# Mutating a minibinder against an N-acetylmuramoyl-L-alanine amidase

Target, an N-acetylmuramoyl-L-alanine amidase from Pseudomonadota: MLGQAIKVISGAAIAVEFHCNAFGTATAGGTEALAQVKDKAVSKNLCAEVTQHLGNKVRGADGGWKGEGSGQHSRLSYVRNGGDILELFFISNPVELAAWDAKKWLIAKSVAQVLIDHVS

Starting binder, 82 residues: RTIEERLDDPAAIEAAIAEAHRRGDPTDVLALVLYAEARRLSDDGSHISAGVADGISVTEVRGYRVDADGTPTLQRTFRFAD

Folding the sequences together gives this model.
């Protein structure tokens, strides 16, 4: 039941999903995070860490953060219930994919540190 | 040996998570849980199931997956003494 599944993330200080974007053009790229405004600051920090490792750029004017009202994502119910969707890179972009494959442990470690620092 | 050399298969990742949990290290547990999901993003370009949740409080880390419609499914919970 959806209500029980939503309880998996309710009450959490922070809840993050790793995801990647795709587009028909191989040069589309960048990192963004879709989250409620309460998580805007941590989302910007997450995007900054990811782009530092990947060598790409954040998307948009807010350091990569996008609010609930910008939603074209199939996972909007997750965000409305407090989840943060971290769109790490474009899988359709071979440069970003190669960088991701080379850096994914370092990125996971950096993301973990940002999240722990945020809730401590 | 580097972490990447030690963590080249799922069993090694699970052993590393268990070791970090025994040490009471929520940062390492969270990093390794996230890394397990990170490897899936690389395998076939799938956008489905790359989710990590945490109950990042002083005492708990949760791992979960989010399916295509946004439904999180709990996979594991790690508790730490406060």
């Amino acid at each position: 039941m959806l209500g029980q599944a939503i309880k998996v993330i309710s009450g959490a200080a922070i809840a993050v999903e790793f995801h990647c974007n795709a587009f028909g053009t191989a040069t589309a790229g960048g990192t963004e995070a879709l989250a409620q405004v309460k998580d805007k600051a941590v989302s910007k920090n997450l995007c900054a860490e990811v782009t530092q490792h990947l060598g790409n750029k954040v998307r948009g004017a807010d350091g990569g953060w996008k609010g609930e009202g910008s939603g074209q994502h199939s996972r909007l119910s997750y965000v409305r219930n407090g989840g943060d969707i971290l769109e790490l890179f474009f899988i359709s972009n071979p440069v970003e994919l190669a960088a991701w494959d080379a850096k994914k442990w370092l990125i996971a470690k950096s993301v973990a540190q940002v999240l722990i620092d945020h809730v401590s | 040996r580097t972490i990447e050399e030690r963590l080249d298969d799922p069993a090694a990742i699970e052993a590393a998570i268990a070791e970090a949990h025994r040490r009471g290290d929520p940062t390492d547990v969270l990093a390794l849980v996230l890394y397990a999901e990170a490897r899936r993003l690389s395998d076939d370009g799938s956008h489905i199931s790359a989710g990590v949740a945490d109950g990042i409080s002083v005492t708990e880390v949760r791992g979960y997956r989010v399916d295509a419609d946004g439904t999180p499914t709990l996979q594991r919970t790690f508790r730490f003494a406060d």

The site centred on the target strand from Ala13 to His19. The binder's first strand paired with it, while its second helix lay against target Phe18 and the helical surface from Trp100 to Ile116. Its other strands reached target Val8 and Tyr78. All structures and outcomes here were computed predictions, not laboratory measurements.

## Variant 1: Ile56 to Leu, Gly70 to Met

Binder Ile56 grazed target Ala13 and Val119, and Gly70 grazed target Ser77 and Tyr78. The mutations left predicted binding about the same, so the starting design was retained. Met70 rested on target Ser74, Arg75 and Tyr78, apparently to little benefit, and Leu56 remained peripheral.

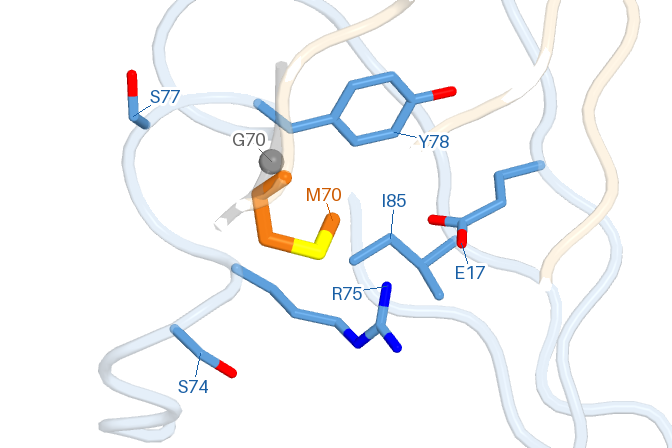
Gly70 to Met near target Ser74, Arg75 and Tyr78, with the old residue gray, the new one orange and target residues blue. The close-ups each come from a single predicted structure, whose polar contacts are dashed; the text counts only contacts that most of the models share.

## Variant 2: His47 to Phe, Ser49 to Ile

In the binder's first strand, His47 touched target His19 and hydrogen-bonded to it through its backbone, while Ser49 had no consistent partner. This pair was predicted to boost binding and gave the best design so far.

The binder shifted so that Phe47 paired backbones with target Phe18, and Ile49 with target Val16, roles previously held by binder Ala50 and Val52. Both new side chains lay against Phe18. Alternate residues of a strand face the same way, so the two probably formed a shared hydrophobic cover for that ring.

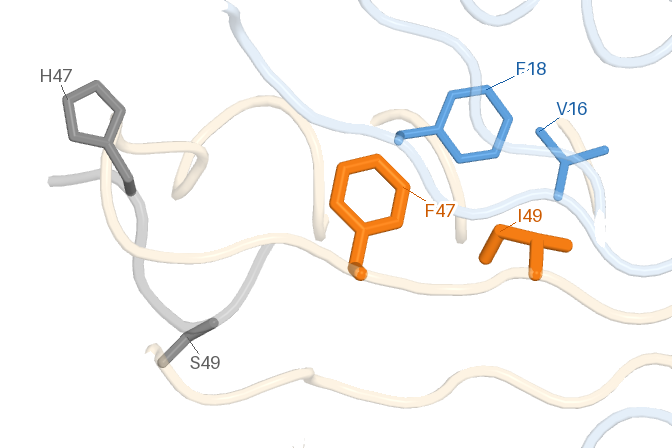
His47 to Phe and Ser49 to Ile beside target Val16 and Phe18, with the old binder overlaid on the new pose.

## Variant 3: Ile56 to Gly, Thr71 to Val

Binder Ile56, in a loop, brushed target Ser120, and Thr71, in the third strand, brushed target Met1. A predicted boost in binding made this the best design so far. Val71 settled against Met1, and binder Arg62 gained a hydrogen bond to the target Val8 backbone. Valine may have suited the nonpolar methionine, or glycine may have relaxed the loop.

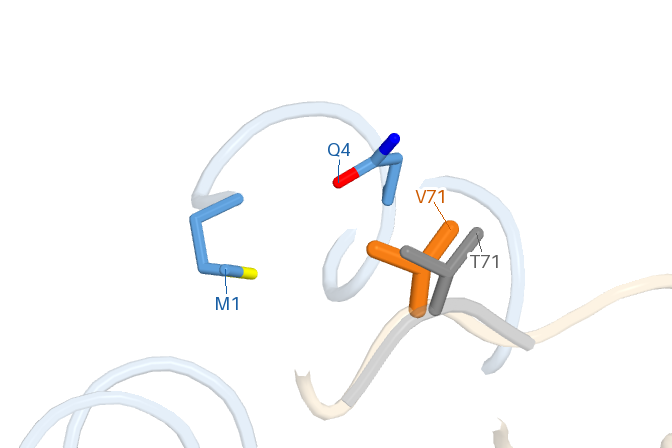
Thr71 to Val with target Met1 and Gln4.

## Variant 4: Ile48 to Lys, Ile49 to Pro

Binder Ile48 contacted target Val8, Glu17 and Tyr78, while Ile49 paired with target Val16 and covered Phe18. The mutations were predicted to diminish binding sharply and were dropped. The binder moved, Lys48 found no stable partner, and Pro49 lost the backbone bond to Val16. Proline lacks an amide hydrogen, which likely disrupted pairing, though lysine may have contributed.

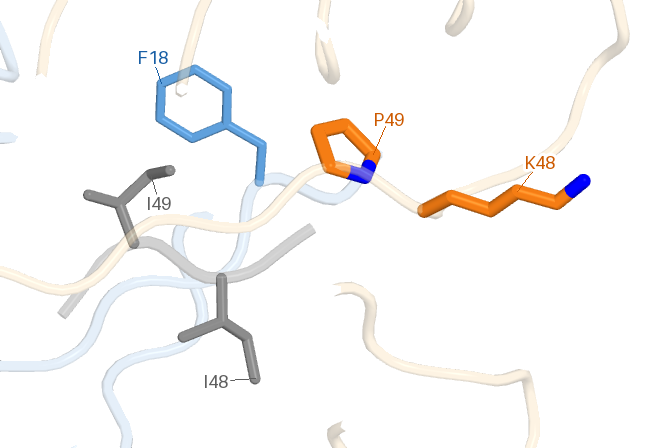
Ile48 to Lys and Ile49 to Pro near target Phe18, with the old binder overlaid on the new pose.

## Variant 5: Leu34 to Lys, Arg62 to Ile

From the binder's second helix, Leu34 nestled among target Phe18, Ala108 and Val111. Binder Arg62 hydrogen-bonded to the target backbone at Val8 and Ser10. Predicted binding diminished greatly, and the variant was discarded. The binder could not be placed reliably, leaving its contacts unknown. A charge in a hydrophobic patch was a plausible cause, as was losing the arginine's bonds.

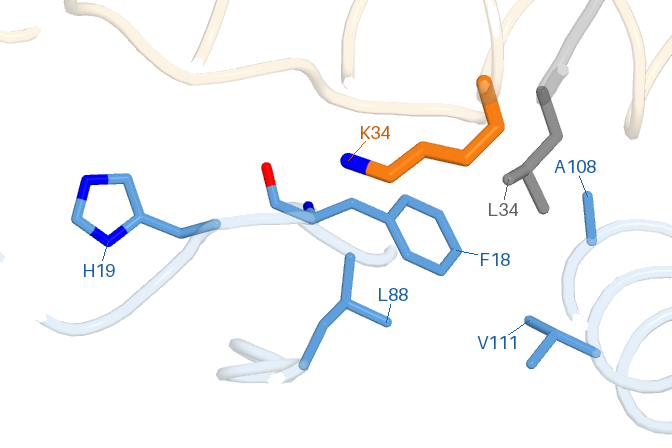
Leu34 to Lys with target Phe18, Ala108 and Val111.

## Variant 6: Ser42 to Tyr, Asp69 to Tyr

Both binder loop residues made only faint contact, Ser42 with target Cys20 and Ile91, and Asp69 with target Met1. Modelled binding hardly changed, and neither tyrosine was kept. Tyr42 hydrogen-bonded to target Trp100, Asp101 and Lys104, while Tyr69 stayed marginal. The new bonds may merely have replaced bonds to water.

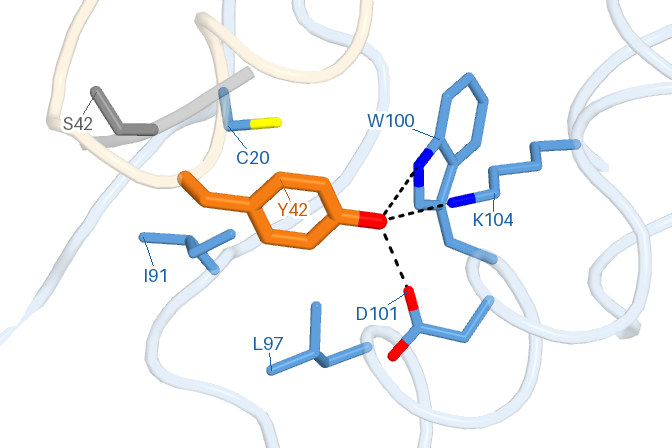
Ser42 to Tyr with target Leu97, Trp100, Asp101 and Lys104.

## Variant 7: Glu4 to Phe, Ala50 to Phe

Binder Glu4 skimmed target Trp105, and Ala50 sat on target Ala15. This variant was predicted to diminish binding severely and was set aside. Phe4 met target Trp105 and Lys109, while Phe50 touched target Ala12 instead of Ala15. Binder Arg62 and Val71 lost their contacts with target Val8 and Met1. A ring at position 50 may have been too bulky, although its effect was not isolated.

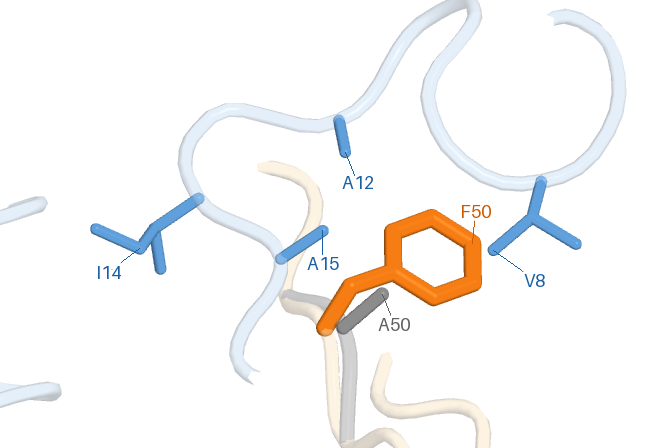
Ala50 to Phe among target Val8, Ala12, Ile14 and Ala15.

## Variant 8: Ile3 to Val, Tyr64 to Arg

Binder Ile3 lightly touched target Trp105, and Tyr64, in the second strand, leaned on target Val8. Here too, predicted binding diminished greatly, and the mutations were dropped. Both new residues contacted the same partners, but binder Ile48 lost target Tyr78 and binder Pro72 lost Val8. Replacing a ring with a flexible, charged chain perhaps loosened this nonpolar cluster.

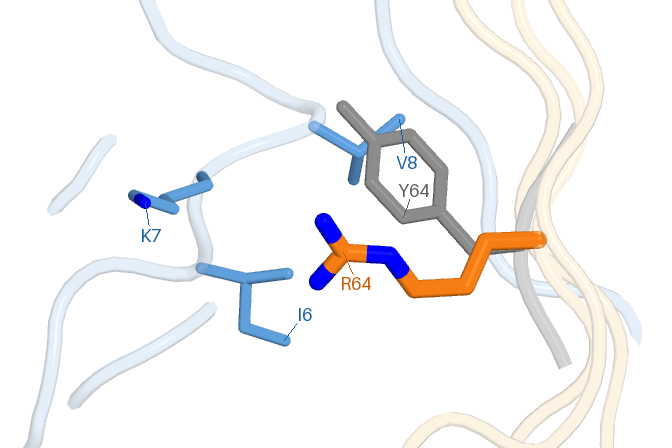
Tyr64 to Arg near target Ile6, Lys7 and Val8.

## Variant 9: Glu4 to Ile, Phe47 to Val

Binder Glu4 lay at the fringe of target Trp105, while Phe47 held target Phe18 through both backbone and side chain. The pair was predicted to diminish binding and was not retained. Ile4 rested on Trp105 and Val47 kept both interactions, so the contacts offered no clear explanation. Valine may have covered Phe18 less fully, or losing the glutamate may have mattered.

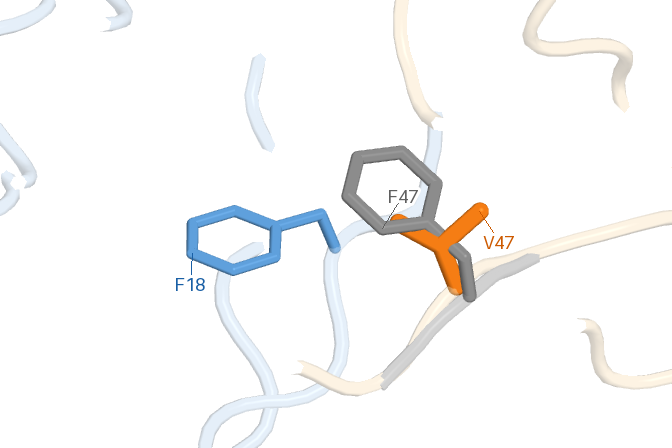
Phe47 to Val beside target Phe18.

## Variant 10: Ala38 to Met, Gly51 to Leu

Ala38, in the binder's second helix, touched target Trp100, and binder Gly51 paired backbones with target Ala13 and Ile14. Together the mutations were predicted to boost binding, and this became the best design so far.

Met38 kept Trp100 and also reached target Phe18, Ile107 and Ala108. Leu51 preserved the pairing and added side-chain contact with target Ile14, Leu115 and Val119. Both probably filled hydrophobic space between the target's strand and helix, but their contributions could not be separated.

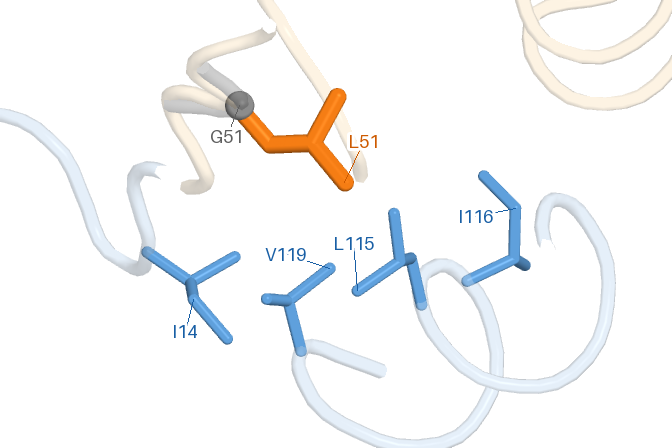
Gly51 to Leu with target Ile14, Leu115, Ile116 and Val119.

## Variant 11: Ile49 to Phe, Val52 to Ser

Binder Ile49 engaged target Val16 and Phe18, whereas Val52 scarcely reached target Gly11 to Ala13. With predicted binding essentially level, nothing was carried forward. Phe49 kept isoleucine's contacts, suggesting that either hydrophobic residue fitted. Ser52 hydrogen-bonded to the Gly11 backbone, a gain possibly offset as binder Leu51 lost packing against target Ile14 and Val119.

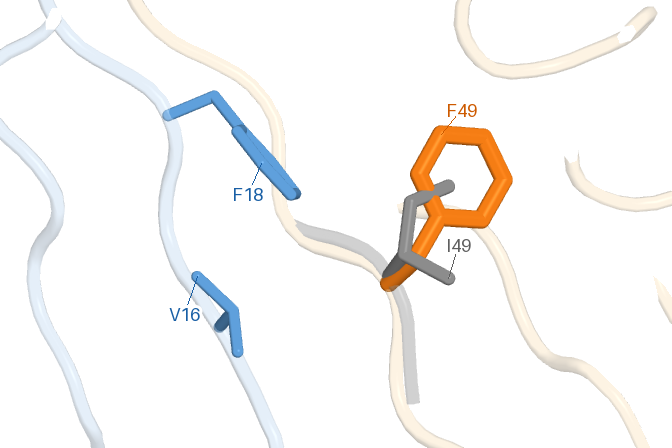
Ile49 to Phe beside target Val16 and Phe18.

## Variant 12: Phe47 to Met, Ile49 to Glu

Binder Phe47 and Ile49 covered target Phe18 and paired with the target strand. These mutations were predicted to diminish binding steeply and were rejected. The binder shifted, and both positions lost their backbone bonds. Met47 moved to target Glu17 and His19, while Glu49 formed a salt bridge with target Arg75 but approached the like-charged Glu17. A carboxylate probably suited the Phe18 surface too poorly to stay there.

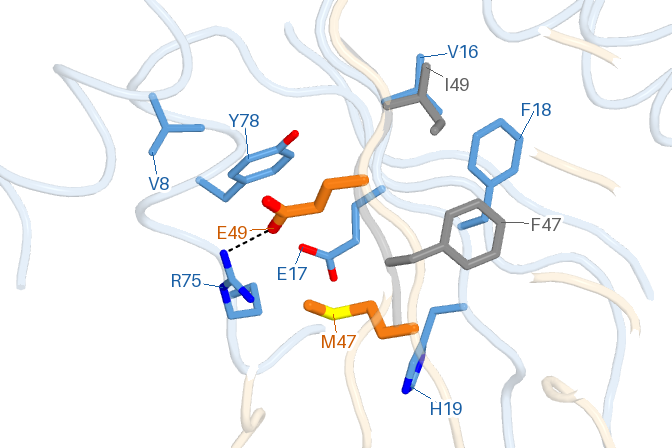
Phe47 to Met and Ile49 to Glu near target Glu17, Phe18, His19 and Arg75, with the old binder overlaid on the new pose.

## Variant 13: Ala50 to Ile, Gly56 to Ala

Binder Ala50 contacted target Ala15, and Gly56 just reached target Val119 and Ser120. Computed binding stayed similar, so the variant was not adopted. Ile50 added target Val8 and Ala12, and Ala56 rested on Ser120, while binder Ala53 lost Val119. Position 50 apparently had room for a moderately larger side chain.

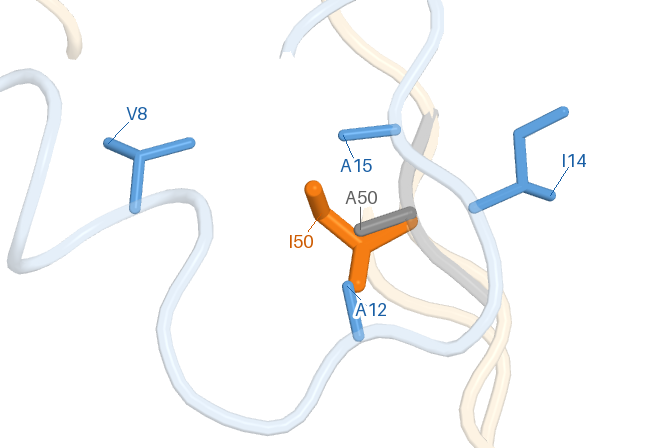
Ala50 to Ile among target Val8, Ala12, Ile14 and Ala15.

## Variant 14: Leu51 to Ile, Val52 to Ile

Binder Leu51 paired with the target strand and lay against target Ile14, Leu115 and Val119, while Val52 grazed target Gly11 to Ala13. The mutations made little difference to predicted binding and were not kept. Contacts were unchanged, suggesting that hydrophobic bulk mattered more than branching at position 51.

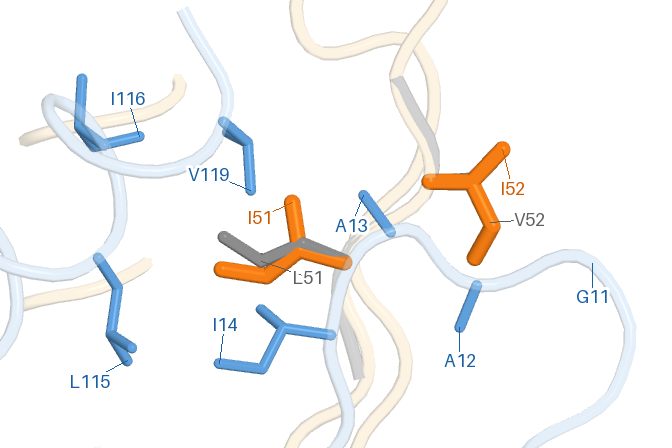
Leu51 to Ile and Val52 to Ile with target Gly11 to Ile14, Leu115 and Val119.

## Variant 15: Ser46 to Arg, Tyr64 to Phe

Binder Ser46 hydrogen-bonded to target Glu17 and touched target His19, and Tyr64 rested on target Val8. Predicted binding held roughly steady, leaving the best design so far in place. Arg46 formed a salt bridge with Glu17, perhaps offset by repulsion from target Arg75. Phe64 still contacted Val8, so the tyrosine hydroxyl seemed dispensable.

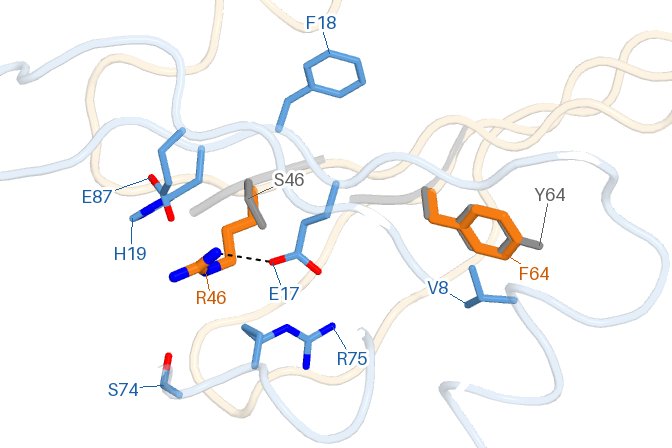
Ser46 to Arg and Tyr64 to Phe with target Val8, Glu17, His19 and Arg75.

## Variant 16: Thr27 to Arg, Ile48 to Thr

Thr27, in the binder's second helix, touched target Ile116, and binder Ile48 touched target Val8 and Glu17. No appreciable change in binding was predicted, and neither mutation was kept. Arg27 added a hydrogen bond to target Gln113, while Thr48 lay against target Val16 and Glu17. Threonine, branched like isoleucine, probably preserved the strand's shape.

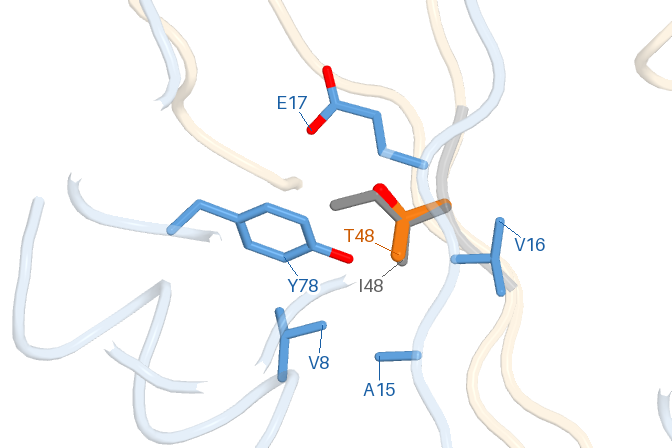
Ile48 to Thr near target Val8, Val16, Glu17 and Tyr78.

## The final design

Variant 10 was the overall best, predicted to boost binding greatly over the start. It carried Ala38 to Met, His47 to Phe, Ser49 to Ile, Gly51 to Leu, Ile56 to Gly and Thr71 to Val, and its interface was modelled with confidence.

Final binder: RTIEERLDDPAAIEAAIAEAHRRGDPTDVLALVLYAEMRRLSDDGSFIIALVADGGSVTEVRGYRVDADGVPTLQRTFRFAD

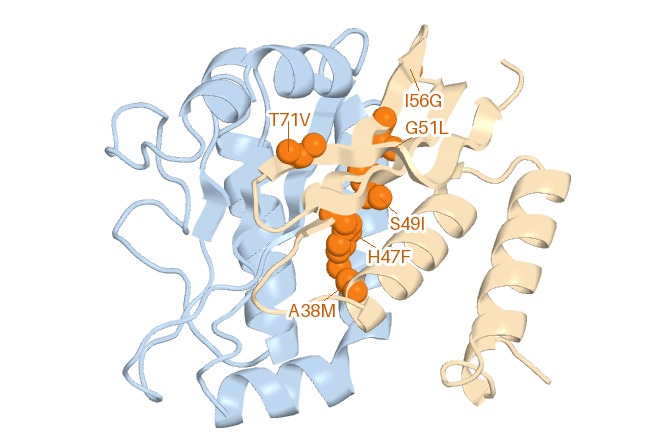
The final complex, with the target pale blue, the binder pale orange and side chains that differ from the start as orange spheres.

## What the target wanted from a binder

The predictions favored a binder strand paired with target Ala13 to Phe18, with hydrophobic side chains at alternating positions: Phe at 47, Ile or Phe at 49, and Leu or Ile at 51. Binder Leu34 and Met38 completed the nonpolar packing between target Phe18 and the neighboring helix. An aromatic residue at binder position 64 appeared to suit target Val8, and binder Gly56 and Val71 were favored as a pair.

Because mutations came in pairs, individual liabilities remained inferences. Extra polar contacts at the rim brought no clear predicted gain. The predictions argued against proline in the pairing strand, a bulky ring at binder position 50, hydrophobic replacements for binder Glu4, and charged side chains at binder positions 34, 48, 49 and 64.